Shaping a minibinder for a beta-lactamase hydrolase-like protein

A glutamate stands out on one helix of the target, a beta-lactamase hydrolase-like protein from Mucilaginibacter, with hydrophobic side chains close beside its negative charge. An 87-residue minibinder is modelled against this site. Structures and effects alike come from computer prediction, with nothing measured in a laboratory.

Target: MLACSGQPSEGQLSLIAAEGYRVIINLGLADGKYALADEAASVKQSGMNYHHIPVQFDDPHINELTAFFEIMNLHKSDKTLVHCAANYRASAFTGLYLFSTGQLNEDEMLSFIQDVWQPDTIWDQFIEESMEFIKRT

Starting binder: NKEGEDSLRLAIKLLKYDMREKGIKEEYIEIAVKIIELIYAGKVEEARKIAEKYRGNKDVFFVLREMGIYKSQPPNSELRKLLEEFQ

Predicted complex (target, then binder):
């Protein structure tokens, strides 16, 4: 049970919790334009678990993706929201996860991401590298 | 299925909250949400009739475009077609 989005506001965190979500994974930077002042505290106050994997938009790494997969696997029975600032990083990581579990094939994963945005050269390369990594493991 | 319905329900709640914060009138939010609900229910022609009635309405179509921020399911190509035709 998985959703992705841009940055939730403080008020939206309450709505997310009310829908039965238990885990928030933030892939955005803590000092980003839309970042909350203390998202960890706000998420905890809403009764949810918080994980932060800051991903630089111009420098994503496979070890960030594998850390994300580990958190997803720990919480596979929980409703989880993955977010960043504008859903670009979140949609890419979420699409790759759904590919890694066989829920989406390669074309479906690419369509999932492209419905949100057209990846630039850095992200096209990261997605390709990540798919190759997933196929080898 | 239940997971797809729950994800859509969340997306719509977050979208409505965000649109209200941006000052979009409730009537246009509800029209856009109705179009979204019909599309995801497979009632594409019914959704298109409403979209055509509101052709060029900047607020309705702004809400429809912003739905992409809250996606958690495979993309819905019918929503993209509707935006291209009527916005």
């Amino acid at each position: 049970m998985l959703a992705c989005s841009g940055q939730p506001s403080e008020g939206q965190l309450s709505l997310i919790a009310a829908e039965g979500y238990r885990v928030i994974i933030n892939l955005g930077l803590a000092d980003g334009k839309y970042a909350l002042a203390d998202e960890a505290a706000s998420v905890k106050q809403s009764g949810m678990n918080y994980h932060h994997i800051p991903v630089q938009f111009d420098d994503p790494h496979i070890n960030e993706l594998t850390a994300f997969f580990e958190i997803m696997n720990l919480h596979k029975s929980d409703k989880t929201l993955v977010h960043c600032a504008a859903n670009y990083r979140a949609s890419a990581f979420t699409g790759l996860y759904l590919f890694s579990t066989g829920q989406l094939n390669e074309d479906e994963m690419l369509s999932f991401i492209q419905d949100v945005w057209q990846p630039d050269t850095i992200w096209d390369q990261f997605i390709e590298e990540s798919m190759e990594f997933i196929k080898r493991t | 299925n239940k997971e797809g319905e729950d994800s859509l329900r969340l997306a719509i709640k977050l979208l409505k909250y965000d649109m209200r914060e941006k000052g979009i009138k409730e009537e246009y939010i509800e029209i856009a949400v109705k179009i979204i609900e019909l599309i995801y229910a497979g009632k594409v022609e019914e959704a298109r009739k409403i979209a055509e009635k509101y052709r060029g309405n900047k607020d309705v179509f702004f809400v429809l475009r912003e739905m992409g921020i809250y996606k958690s399911q495979p993309p819905n190509s019918e929503l993209r077609k509707l935006l291209e035709e009527f916005q």

Each round makes one mutation in the incumbent, the best binder so far.

What does Tyr17Phe do in the binder's first helix, where the tyrosine rests against the target's Gly11, Gln12 and Leu15? Predicted affinity stays about level, and the starting design remains the incumbent. Phenylalanine keeps the same contacts, so the hydroxyl appears dispensable.

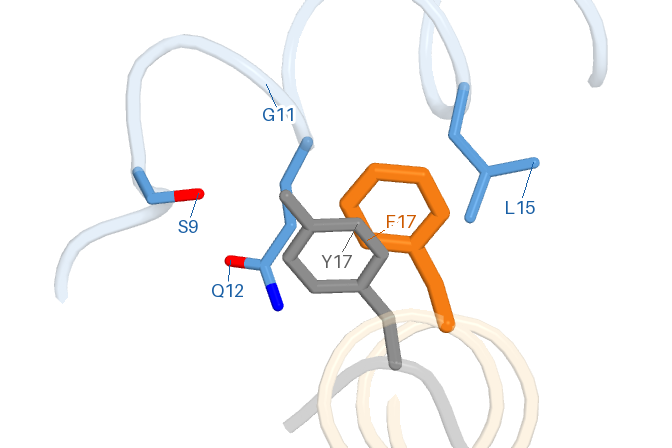
Tyr17Phe beside target Gly11, Gln12 and Leu15, with the old side chain gray, the new one orange and target residues blue. These views use one predicted model apiece and draw its polar contacts as dashes; some don't hold up in repeat predictions, and the text doesn't count them.

How does Lys13Ile fare, replacing a lysine that lies against the target's Glu19 and forms a salt bridge with it? It is expected to make little difference and is set aside. Isoleucine loses the charge pairing but still leans on Glu19, which may be enough here.

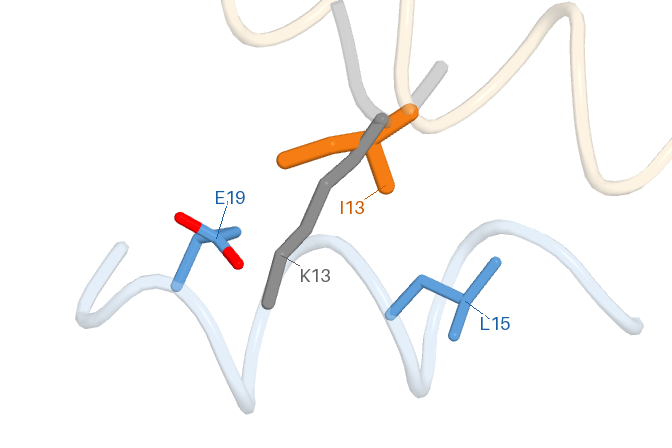
Lys13Ile with target Leu15 and Glu19.

What follows from Arg80Met, which removes the fifth helix's salt bridge to the target's Asp115? Predicted binding is essentially unchanged, and the incumbent stays. Methionine finds no steady contact, the pose shifts, and binder Tyr70 loses its hydrogen bond to target Gln12. The contacts do not explain why this costs so little.

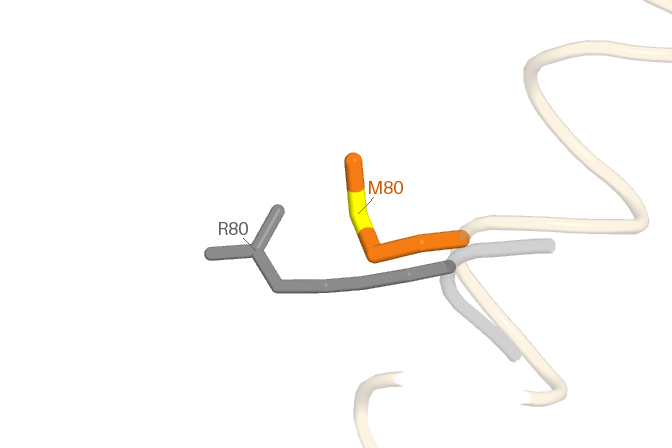
Arg80Met, with the old binder laid onto the new pose and no target residue near enough to draw.

Does Gln73Leu matter, at a loop position that only grazes the target's Phe112? It brings no clear predicted gain or loss and is not kept. Leucine makes no lasting contact, so its hydrophobic surface seems to go unused.

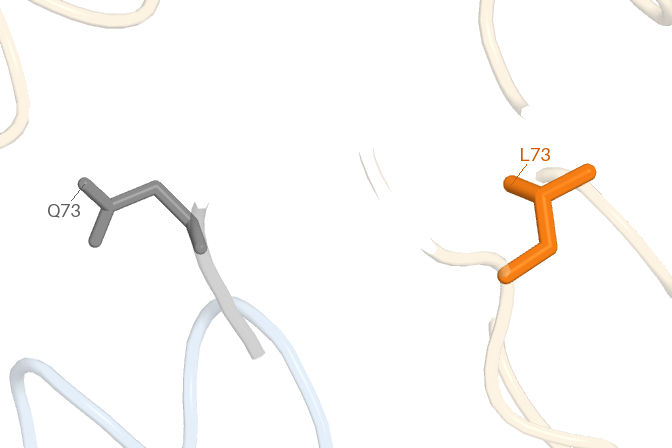
Gln73Leu, with the old binder laid onto the new pose and no target residue within drawing range.

What about Leu14His? This first-helix leucine nestles against the target's Gln12 and Ile16, with a backbone hydrogen bond to Gln12. The mutation is predicted to diminish binding sharply and is dropped. The model can no longer place the binder with confidence, perhaps because a polar ring fits poorly where an aliphatic side chain sat.

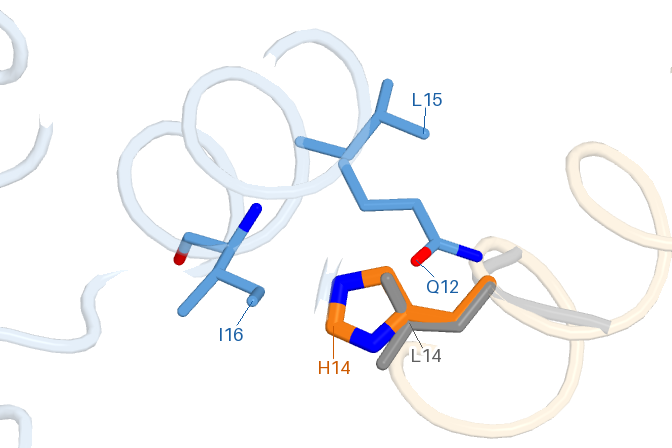
Leu14His laid onto the earlier pose, with target Gln12, Leu15 and Ile16.

How does Gln73Tyr compare with the loop glutamine and its faint touch on target Phe112? Predicted affinity rises, and this variant becomes the incumbent. Tyrosine settles against the target's Leu98 and Leu104. Its long, flat side chain probably reaches a hydrophobic patch that the shorter leucine could not.

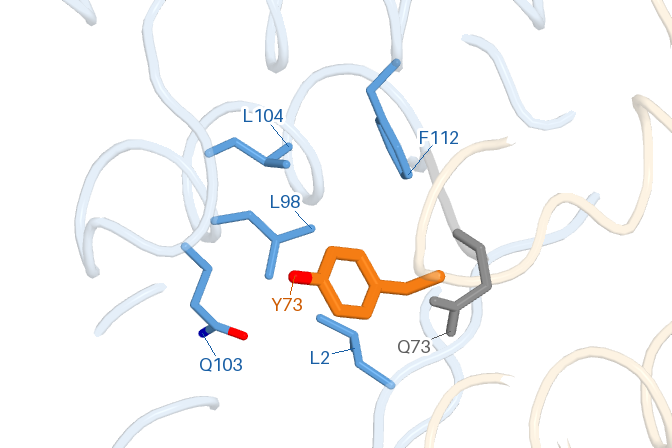
Gln73Tyr with target Leu2, Leu98, Gln103, Leu104 and Phe112.

What happens with Gly68Tyr, in the fourth helix, where glycine just brushes the target's Asn87 and Val116? It is expected to hurt binding and is discarded. The new ring meets target Asp115, but binder Tyr73 loses touch with target Leu104. A rigid, bulky ring here may nudge the neighboring loop off its patch.

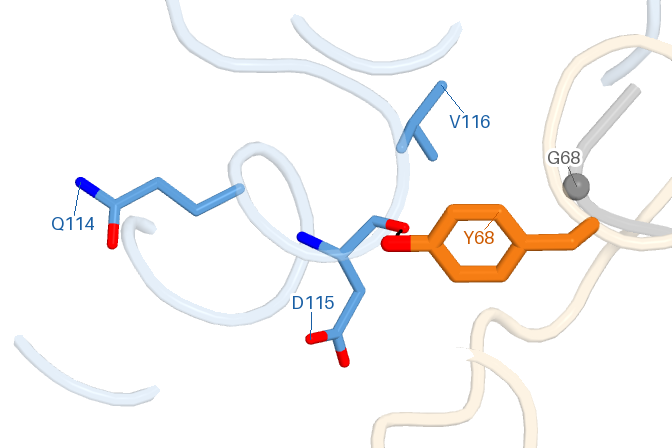
Gly68Tyr with target Gln114, Asp115 and Val116.

Where does Pro75Met lead, given that this loop proline sits against the target's Phe112? The result is a predicted loss, so proline stays. Methionine only skims target Asp115, and the pose moves. Binder Asp6 loses its salt bridge to target Lys79, while binder Lys71 and Tyr73 part from target Val116 and Leu98, respectively. Proline likely supplies both a compact contact and a stiff backbone.

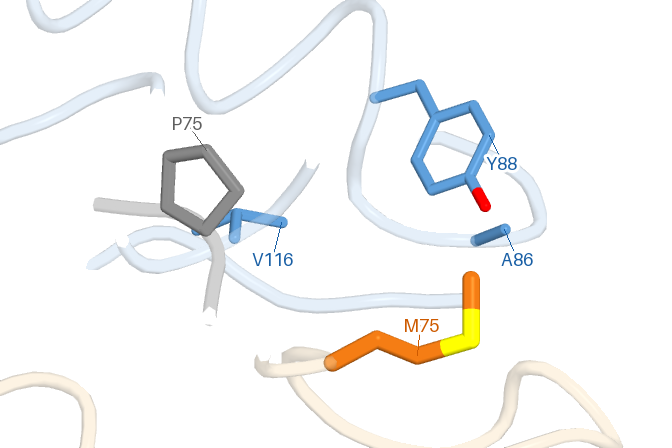
Pro75Met, with the old binder laid onto the new pose, near target Ala86, Tyr88 and Val116.

What is the effect of Ser77Asp, at a fifth-helix serine that hydrogen bonds to the target's Asp115? Predicted affinity falls, and the incumbent holds. Aspartate makes no steady contact, plausibly because the two carboxylates repel. In the shifted pose, binder Glu3 leaves target Met1 for Leu98 and Phe112, and binder Ser7 bonds to the backbone of target Cys4. The salt bridges from binder Asp6 and Arg9 to target Lys79 and Glu19 break.

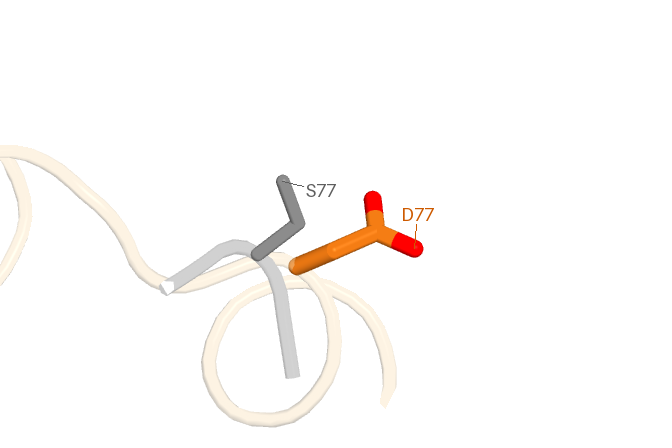
Ser77Asp, with the old binder laid onto the new pose and no target residue close enough to show.

How does the binder take Tyr70Lys, which replaces a fourth-helix tyrosine hydrogen bonded to the target's Gln12? The mutation is expected to reduce affinity and is left behind. Lysine finds no stable partner, and the pose shifts with the same exchange of first-helix contacts as in the previous round. That hydrogen bond also vanished with Arg80Met at little predicted cost, so the ring itself may help hold the binder's shape.

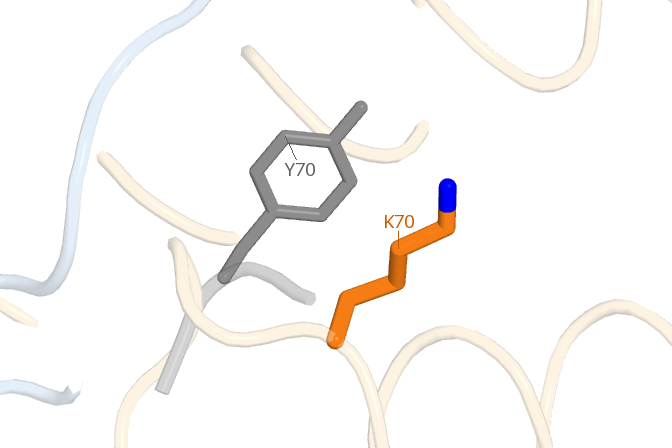
Tyr70Lys, with the old binder laid onto the new pose and no target residue in drawing distance.

What does Leu14Tyr bring, where leucine now touches the target's Gln12, Leu15 and Ile16 and keeps its backbone bond to Gln12? It brings a large predicted loss and is rejected. As with histidine, no reliable pose emerges. Both results suggest a snug space that suits leucine better than a ring with a polar group.

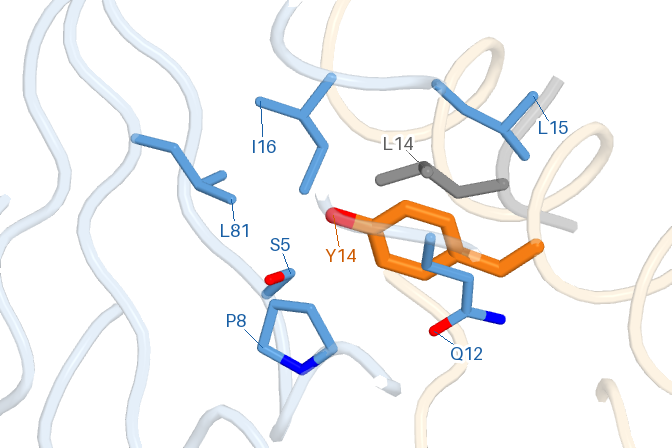
Leu14Tyr with target Ser5, Pro8, Gln12, Leu15, Ile16 and Leu81.

One helical turn away, how does Leu10Gln play out, with leucine lying against the target's Ile16, Glu19 and Tyr21? Predicted affinity falls steeply, and leucine is retained. The binder's placement becomes uncertain. Glutamine is similar in size, so the likely problem is a polar amide on a largely hydrophobic surface.

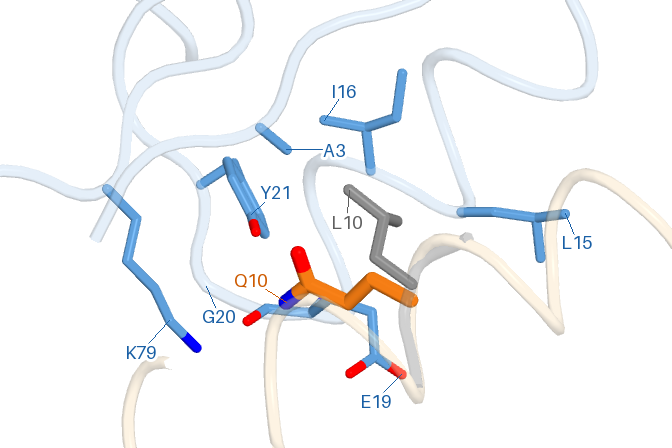
Leu10Gln laid onto the earlier pose, with target residues including Ile16, Glu19 and Tyr21.

And Leu10Pro, at that same contact with target Ile16, Glu19 and Tyr21? It is expected to hurt binding badly and goes no further. Again the model finds no convincing arrangement. Like glutamine, proline probably cannot reproduce leucine's hydrophobic fit, and it may also distort the helix.

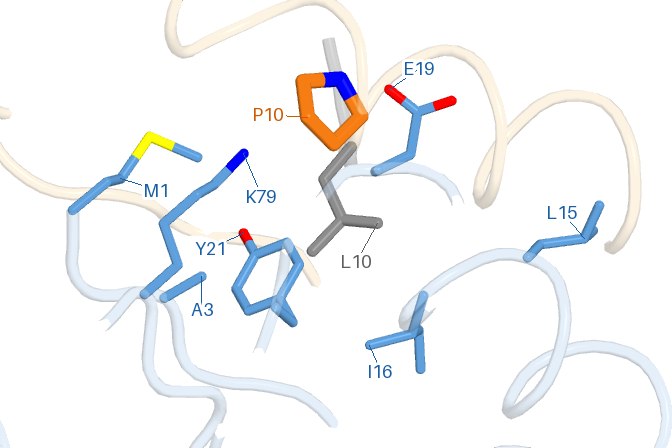
Leu10Pro with target residues including Ile16, Glu19 and Tyr21.

What comes of Ser77Pro, another replacement for the serine bonded to target Asp115? It is predicted to boost binding and joins Tyr73 in the incumbent. Proline hardly touches Asp115, but backbone hydrogen bonds appear from binder Asn76 to that residue and from binder Lys71 to target Asn87. Lys71 loses its contact with target Val116, and binder Arg80 its salt bridge to Asp115. Proline may steady the junction of loop and helix without the repelling charge that aspartate brought.

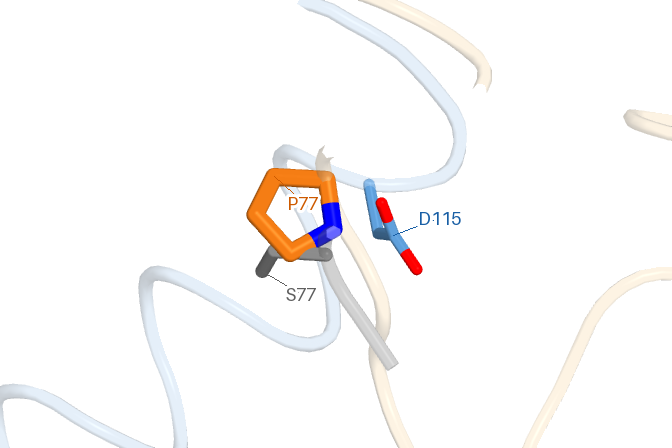
Ser77Pro with target Asp115.

How does Arg9Asn turn out, given the first-helix arginine's salt bridge to the target's Glu19? It is expected to reduce affinity greatly, so arginine stays. The short, neutral asparagine makes no steady contact, and binder Ile69 loses its backbone hydrogen bond to target Asn87. Set beside Lys13Ile, this suggests that Arg9 is Glu19's more important partner.

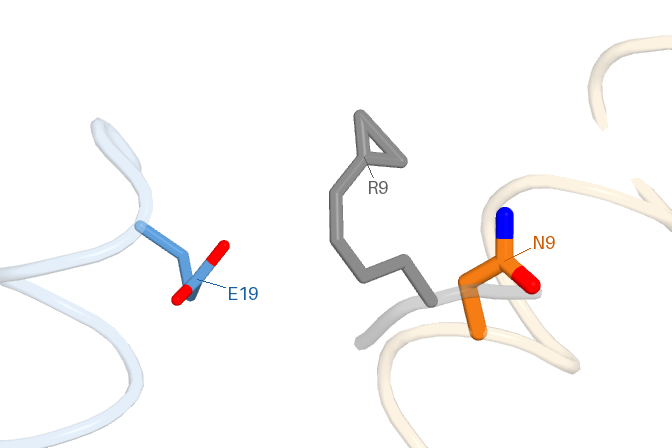
Arg9Asn with target Glu19.

What does Gly68Lys do, now that the glycine's backbone hydrogen bonds to the target's Asn87? It gives a predicted gain and is carried forward. The backbone bond persists, binder Lys71 regains target Val116, and binder Arg80 recovers its salt bridge to target Asp115. Lysine forms no salt bridge itself, so the benefit may be indirect. It favors helices more than glycine does, and can bend aside where tyrosine's ring could not.

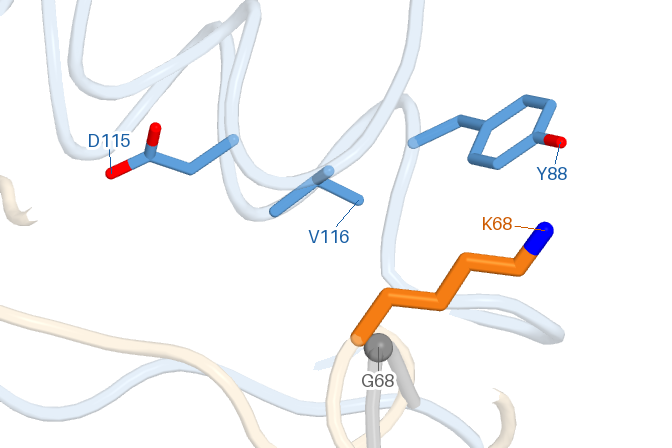
Gly68Lys with target Tyr88, Asp115 and Val116.

The best design combines Gln73Tyr, Ser77Pro and Gly68Lys. It has a confidently modelled interface and is predicted to bind far better than the start.

Final binder: NKEGEDSLRLAIKLLKYDMREKGIKEEYIEIAVKIIELIYAGKVEEARKIAEKYRGNKDVFFVLREMKIYKSYPPNPELRKLLEEFQ

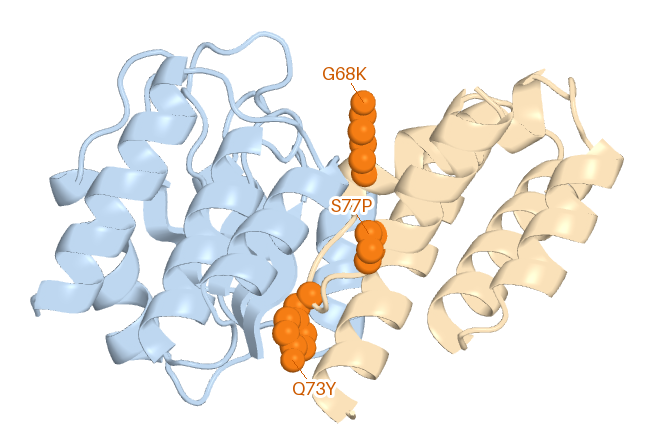
The final complex, with the target pale blue, the binder pale orange and the side chains that differ from the start as orange spheres.

For this target, the predictions favor a binder helix with leucines at positions 10 and 14 around target Ile16, and a long, positive side chain at 9 for target Glu19. Positions 13, 17 and 80 look more forgiving. They also favor tyrosine at binder position 70, a far-reaching aromatic at 73 for target Leu98 and Leu104, and proline at 75 against target Phe112. Proline at 77 and a flexible lysine at 68 suit the region whose backbone bonds to target Asn87 and Asp115. They argue against polar or ring-shaped replacements for the two leucines, a short neutral residue at 9, a bulky aromatic at 68, and negative charge facing target Asp115.